The target is phosphopantetheine adenylyltransferase from a member of the Bacteroidota, an enzyme of coenzyme A biosynthesis; the sequence shown may be one domain of it.

Target sequence: MKIIGVFPGSFDPFTKGHENIVNRFLPLFDTIYIGVGGNTSKKYMYTLESRIQHIKSIYAKEPTIVVEEYEGLTVDYCKSKKAQYLLRGLRNTTDFNYEKSIALMNKELANIETLFLMTDAELSHLSSTIIREIAKSNGDITAFVTNYSELIIQ

The site combines a greasy surface with a charged rim. Target residues R24, F25, P27 and L28 lie on one helix, and F96, K100, L104 and K107 on another. Between them runs a strand, E113 to M118, with I3, Y85, F29, N111 and D120 nearby.

The binder is a 93-residue miniprotein. Its first strand (around G6 to R13) lies along the target's strand, and its second helix supplies R75, V79, M82, L83 and A86. F2 and R3, in the loop before the first strand, reach the R24 to L28 helix.

Starting binder sequence: SFRLDGLYPVMARDGETVMIFFREKRGNVTAELIVGDEVYDLEARGKRILKVLEKLLKKLLKKSKNKDRRRLIRRAIIVVRMLQRAADKADND

Every structure and every outcome here is computed; nothing has been measured. Each design is compared with the baseline, the best design so far.

### Design 1: L83K+A86S

Against the target, the L83K+A86S design is predicted to perform worse than the baseline, which stays as it is. In the baseline, L83 packs on target L28 and A86 on target P27, both from the second helix. The variant has no reliable modelled pose, so its new contacts are unknown. A likely reason is that lysine's charge and serine's polarity suit these greasy neighbors poorly, though the two changes are not separated.

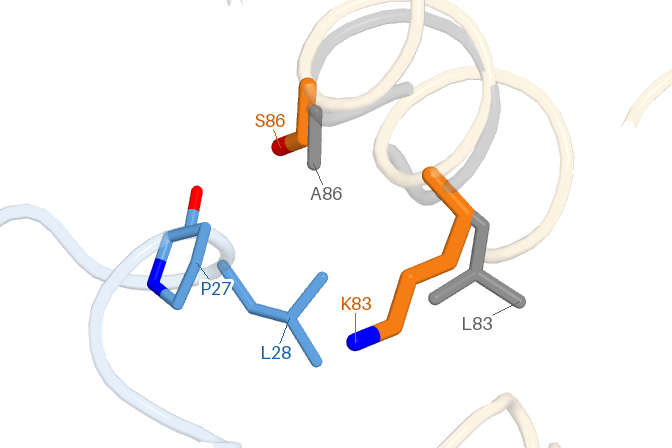
L83K and A86S near target residues P27 and L28, with the old side chains gray, the new ones orange and the target blue; the variant is laid onto the earlier pose. Here and below, any dashes link polar atoms that lie close in one sampled model; the text goes by what most predictions agree on, which may be fewer bonds.

### Design 2: L7M+A12S+T17S+M19Q

Predicted binding to the target, given L7M+A12S+T17S+M19Q, rises, and this design becomes the baseline. On the first strand, L7 touches only target F25, whereas M7 also reaches L28 and L117. S12 keeps its packing on L104 but loses a backbone hydrogen bond to E113. On the second strand, S17 makes no steady contact, and Q19 gives up F96 and most of its hold on K100. The wider reach of M7 may help, but the four changes arrive together.

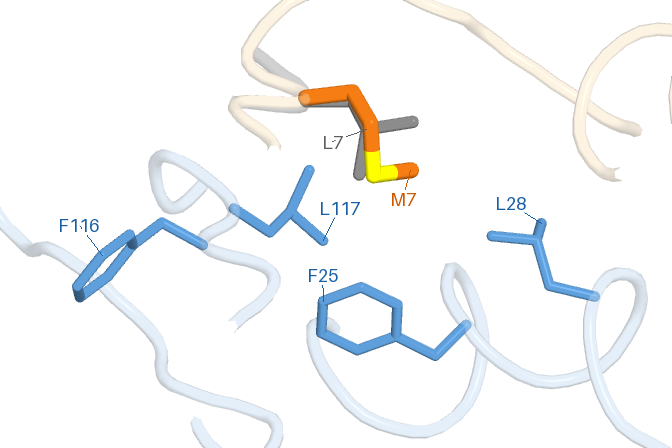
L7M beside target residues F25, L28, F116 and L117.

### Design 3: G6E+R75L

What G6E+R75L does to predicted binding is weaken it greatly, so the baseline is kept. G6 pairs backbone to backbone with target M118. R75, on the second helix, forms a salt bridge with target E113 and a hydrogen bond to N111, despite lying near the like-charged K107. No trustworthy pose emerges for the variant. Leucine cannot form that salt bridge, which may contribute, but G6E could equally be responsible.

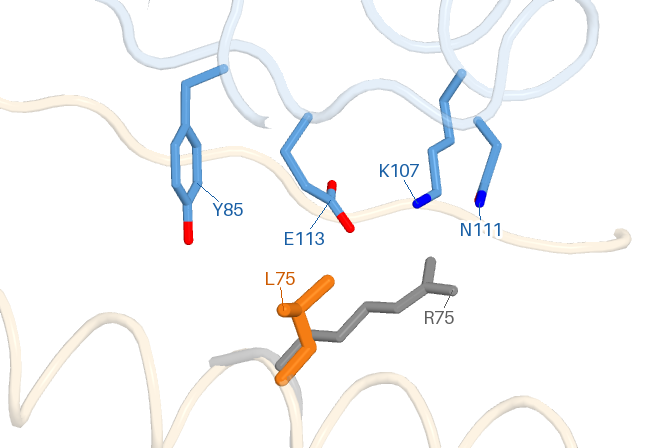
R75L near target residues Y85, K107, N111 and E113, laid onto the earlier pose.

### Design 4: R13Q+M82Y

Against the target, the R13Q+M82Y design is predicted to perform far worse than the baseline, which remains in place. R13, at the end of the first strand, only grazes target E108 and N111. M82, on the second helix, packs on I3, L28 and Y85. The variant's pose is too uncertain to read. Tyrosine's rigid ring may fit this pocket less well than flexible methionine, but R13Q is not ruled out.

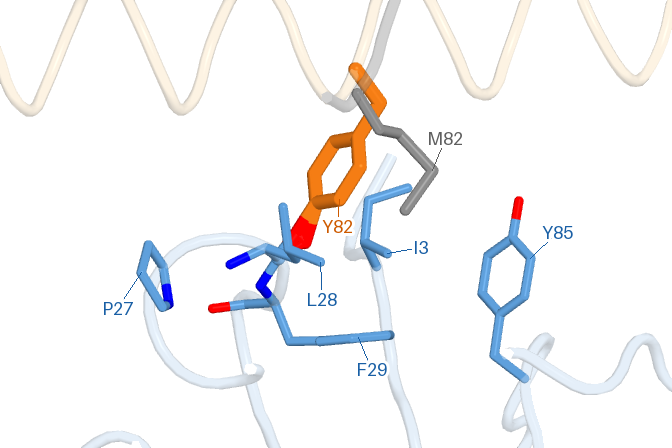
M82Y near target residues I3, P27, L28, F29 and Y85.

### Design 5: Y8E+S12D

Predicted binding to the target, given Y8E+S12D, drops sharply, and the baseline is unchanged. Y8 sits mid-strand, packing its ring on target F96 and F116 while its backbone pairs with F116. S12 packs on L104. The model finds no dependable pose for the variant. Placing a negative charge where an aromatic ring met two others is a plausible cause, with S12D a possible contributor.

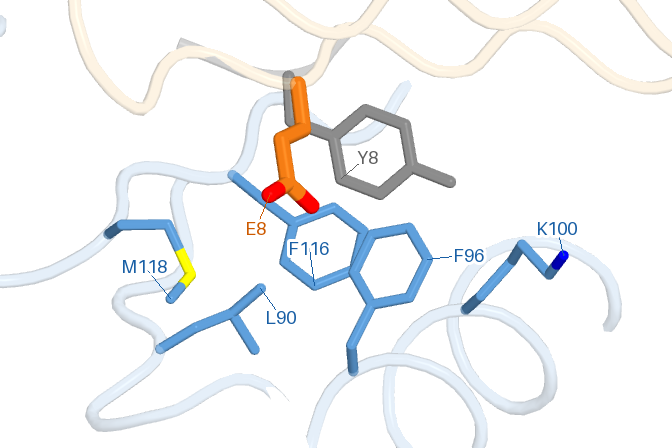
Y8E near target residues L90, F96, K100, F116 and M118, laid onto the earlier pose.

### Design 6: P9I+L83M

What P9I+L83M does to predicted binding is strengthen it, and this design is the new baseline. Position 9 packs on target L115 both before and after, as position 83 does on L28. Elsewhere, M82 gains contact with F29, while V10 loses its backbone pairing with T114. Both replacements stay greasy, which suits their neighbors, but the contacts do not show clearly where the gain comes from.

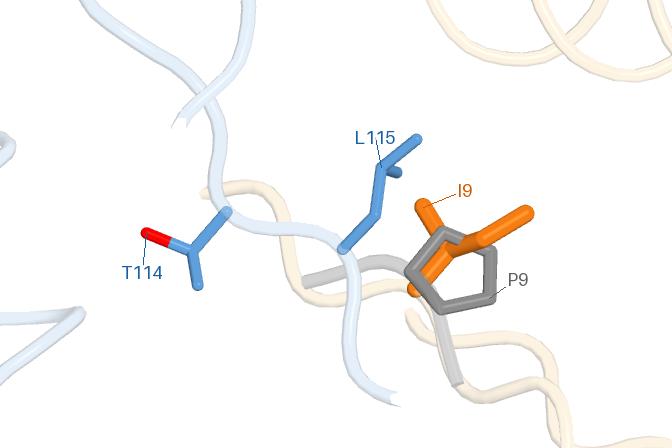
P9I beside target residues T114 and L115.

### Design 7: F2A

Against the target, the F2A design is predicted to perform far worse than the baseline, which stands. F2 packs on target P27 and L28 from the loop before the first strand; A2 keeps only P27. Neighbors suffer too: R3 loses its packing on R24 and its backbone hydrogen bond there, and M7 lets go of L28. With a single change, the loss can be assigned to it, probably because alanine is too small to fill the ring's place.

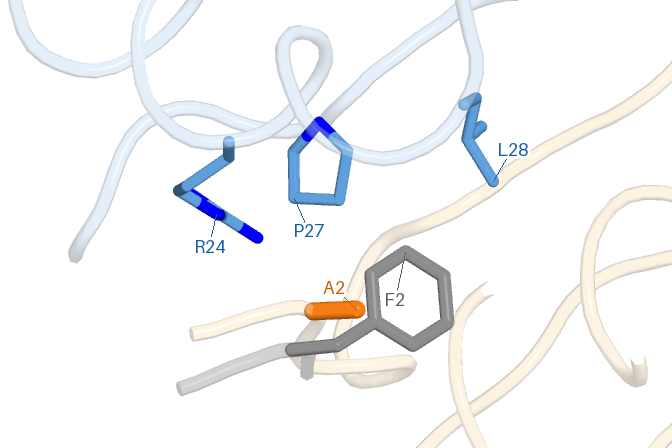
F2A near target residues R24, P27 and L28.

### Design 8: D14N

Predicted binding to the target, given D14N, rises, and N14 is carried forward in the new baseline. D14, in the loop after the first strand, lies close to target E108, so two negative charges face each other. N14 still brushes E108 but carries no charge. Easing that repulsion is the likely reason.

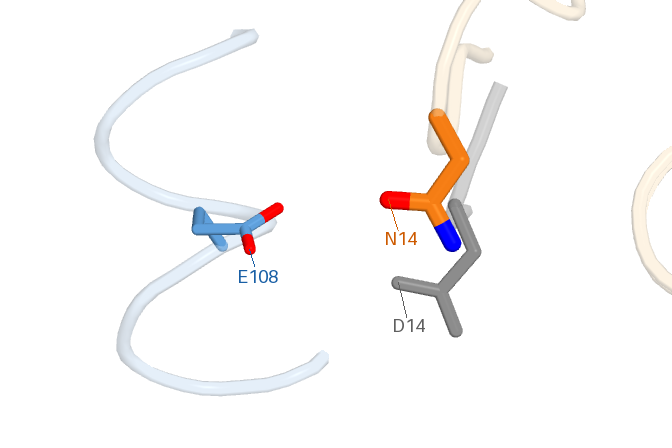
D14N beside target residue E108.

### Design 9: G6N

What G6N does to predicted binding is weaken it, so the baseline keeps G6. The backbone pairing with target M118 survives, and the new side chain even packs on M118. The listed contacts therefore do not explain the drop; a side chain may simply be unwelcome where glycine had none.

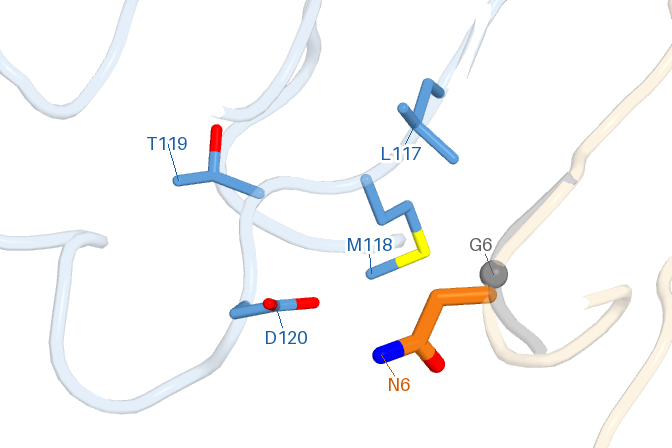
G6N near target residues L117, M118, T119 and D120.

### Design 10: D5E+S12D+L72F+R85D

Against the target, the D5E+S12D+L72F+R85D design is predicted to perform far worse than the baseline, which is retained. E5 keeps the backbone hydrogen bond to target R24, and D12 gains a salt bridge with K100. F72 and D85, on the second helix, lose the slight contacts their predecessors had with K107 and I3. R3 also loses its backbone bond to R24, and I9 its packing on L115. Those losses may outweigh the new salt bridge, but no single change can be blamed.

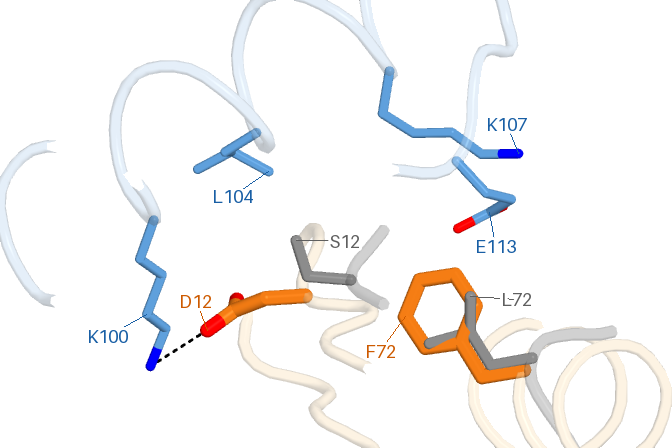
S12D and L72F near target residues K100, L104, K107 and E113.

### Design 11: M7F+R75K

Predicted binding to the target, given M7F+R75K, rises, and the design becomes the baseline. M7 packs on target F25, L28 and L117; F7 holds all three and adds R24. K75 reproduces the contacts of R75, including the salt bridge with E113 and the hydrogen bond to N111. The broad aromatic ring at position 7 is the likelier source of the gain, though R75K is not tested alone.

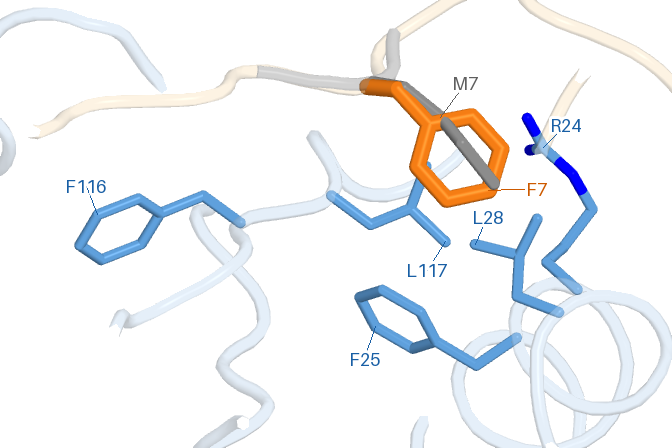
M7F near target residues R24, F25, L28, F116 and L117.

### Design 12: G6N+F7M

What G6N+F7M does to predicted binding is weaken it greatly, and the baseline is unaltered. N6 again keeps its backbone pairing with target M118. M7 holds L28 and L117 but loses R24 and F25, and V79 on the second helix loses L115. Reduced greasy contact fits the result, with both changes possibly contributing.

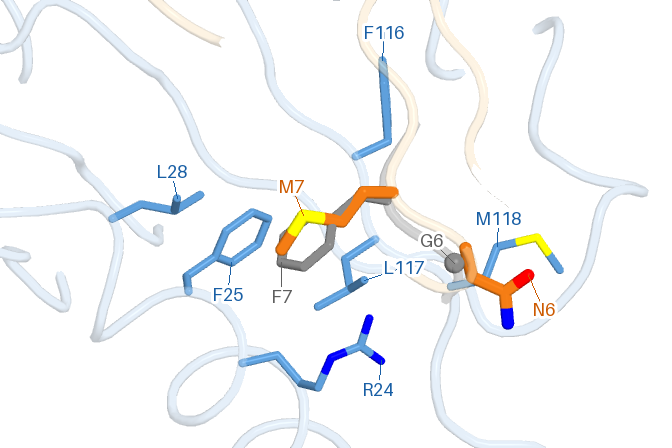
G6N and F7M near target residues R24, F25, L28, F116, L117 and M118.

### Design 13: F2L+M82Y

Against the target, the F2L+M82Y design is predicted to perform far worse than the baseline, which carries on. F2 packs on target P27 and L28, and M82 on I3, L28, F29 and Y85. The variant yields no pose worth interpreting. Leucine is greasy but lacks the aromatic ring, and tyrosine is bulkier than methionine; either mismatch could matter.

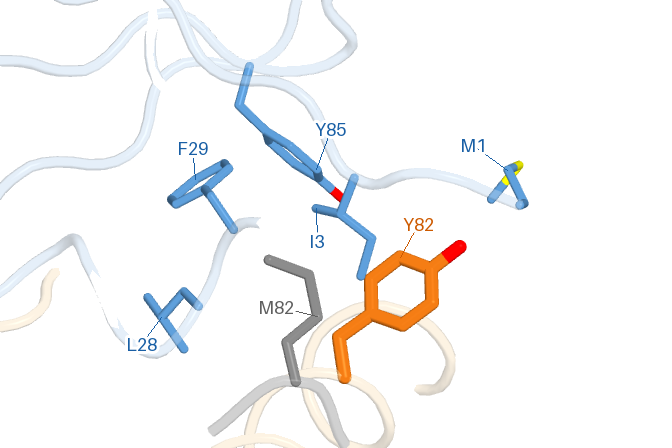
M82Y near target residues M1, I3, L28, F29 and Y85.

### Design 14: S12G+M82I

Predicted binding to the target, given S12G+M82I, stays about level, and the baseline is not replaced. G12 grazes target L104 and K107 as S12 does, and also E108. I82 keeps I3, L28 and Y85 but loses F29. Isoleucine is still greasy and of similar size, which may be why little changes.

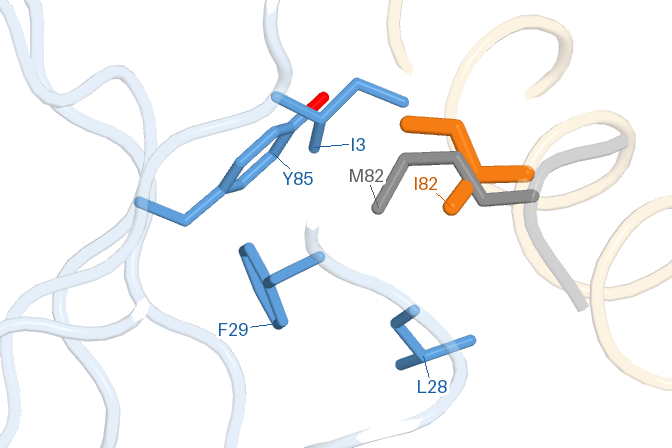
M82I near target residues I3, L28, F29 and Y85.

### Design 15: F7A+K75H

What F7A+K75H does to predicted binding is weaken it greatly, leaving the baseline in place. A7 only brushes target R24 and L117, losing F25 and L28. H75 trades its bonds to E113 and N111 for a hydrogen bond to Y85, while R71 picks up a salt bridge with E113. I9, M82 and M83 each lose a greasy contact. Alanine's small size probably matters, but K75H is changed alongside it.

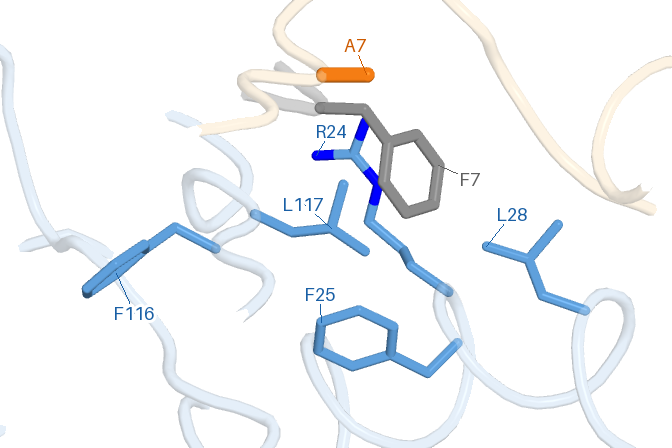
F7A near target residues R24, F25, L28, F116 and L117.

### Design 16: R71M+V79R

Against the target, the R71M+V79R design is predicted to perform far worse than the baseline, which holds. On the second helix, M71 loses a faint contact with target N111. R79 still packs on Y85 and gains a salt bridge with E113, but gives up L115. I9 also leaves L115, and K75 no longer packs on E113. The new charge pair seems not to repay the lost greasy contact, though R71M may contribute.

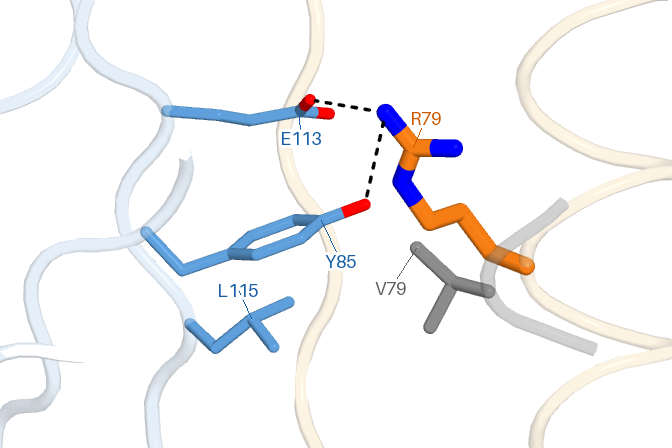
V79R near target residues Y85, E113 and L115.

### Design 17: I9E

Predicted binding to the target, given I9E, drops sharply, so I9 stays in the baseline. I9 packs on target L115 from the first strand. E9 leaves it, packing instead on F96 and forming a salt bridge with K100. This change stands alone, and the likely reading is that a charge is costly at this greasy spot even when it finds a partner.

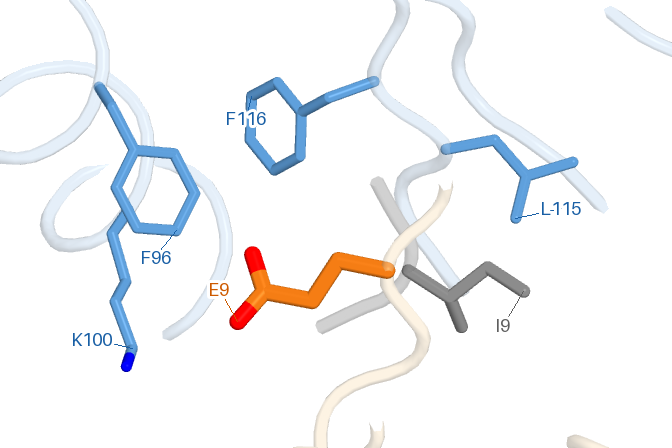
I9E near target residues F96, K100, L115 and F116.

### Design 18: L4V+F7I+I9L+K75I

What L4V+F7I+I9L+K75I does to predicted binding is weaken it greatly, and the baseline is kept. L4 only grazes target R24, but F7 packs on R24, F25, L28 and L117, I9 packs on L115, and K75 bonds to E113 and N111. The variant has no confidently modelled pose. Loss of the ring at 7 and the charge at 75 may both count, but four changes cannot be untangled.

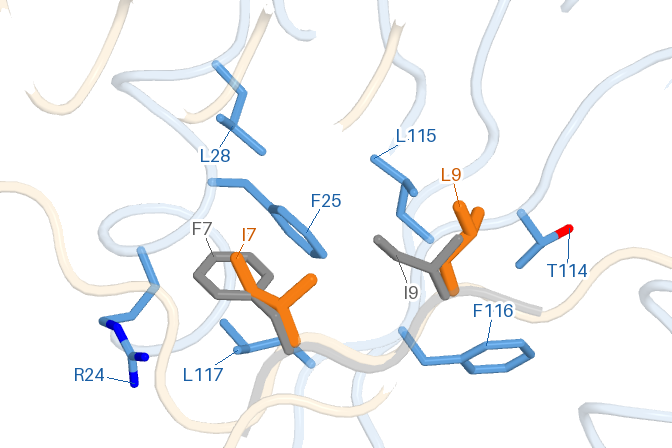
F7I and I9L near target residues R24, F25, L28, T114, L115, F116 and L117.

### The best design

The best design is the M7F+R75K design, which also carries the earlier accepted changes. It is predicted to bind far better than the starting binder, through a confidently modelled interface.

Final binder sequence: SFRLDGFYIVMSRNGESVQIFFREKRGNVTAELIVGDEVYDLEARGKRILKVLEKLLKKLLKKSKNKDRRRLIRKAIIVVRMMQRAADKADND

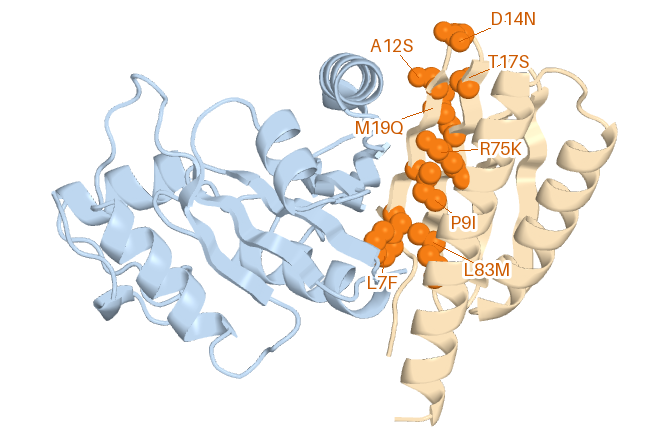
The whole final complex, with the target pale blue, the binder pale orange and the side chains that differ from the start shown as orange spheres.

### What this target wants from a binder

The predictions favor a greasy first strand and loop. Position 2 wants a large aromatic side chain: alanine alone costs a great deal, and leucine fails in company with M82Y. Position 7 also appears to want phenylalanine, since methionine, alanine and isoleucine all fall short of it, though always alongside other changes. Tyrosine at 8 suits target F96 and F116, and glutamate there fares badly in a pair. Position 9 wants a greasy residue for L115; glutamate is clearly disfavored. Glycine is preferred at 6, where asparagine alone is worse.

On the second helix, position 82 seems to want a flexible or modest greasy side chain: isoleucine is tolerated, while tyrosine appears in two poor designs. Positions 79 and 83 look best kept greasy, facing L115 and L28. Position 75 seems to need a positive charge for E113; leucine, histidine and isoleucine all occur in poor designs, though never alone.

At the rim, avoid placing negative charge near E108, as D14N shows by itself. Above all, a new salt bridge is not a reliable trade for lost greasy contact: I9E shows this alone, and V79R and S12D are consistent with it in combination.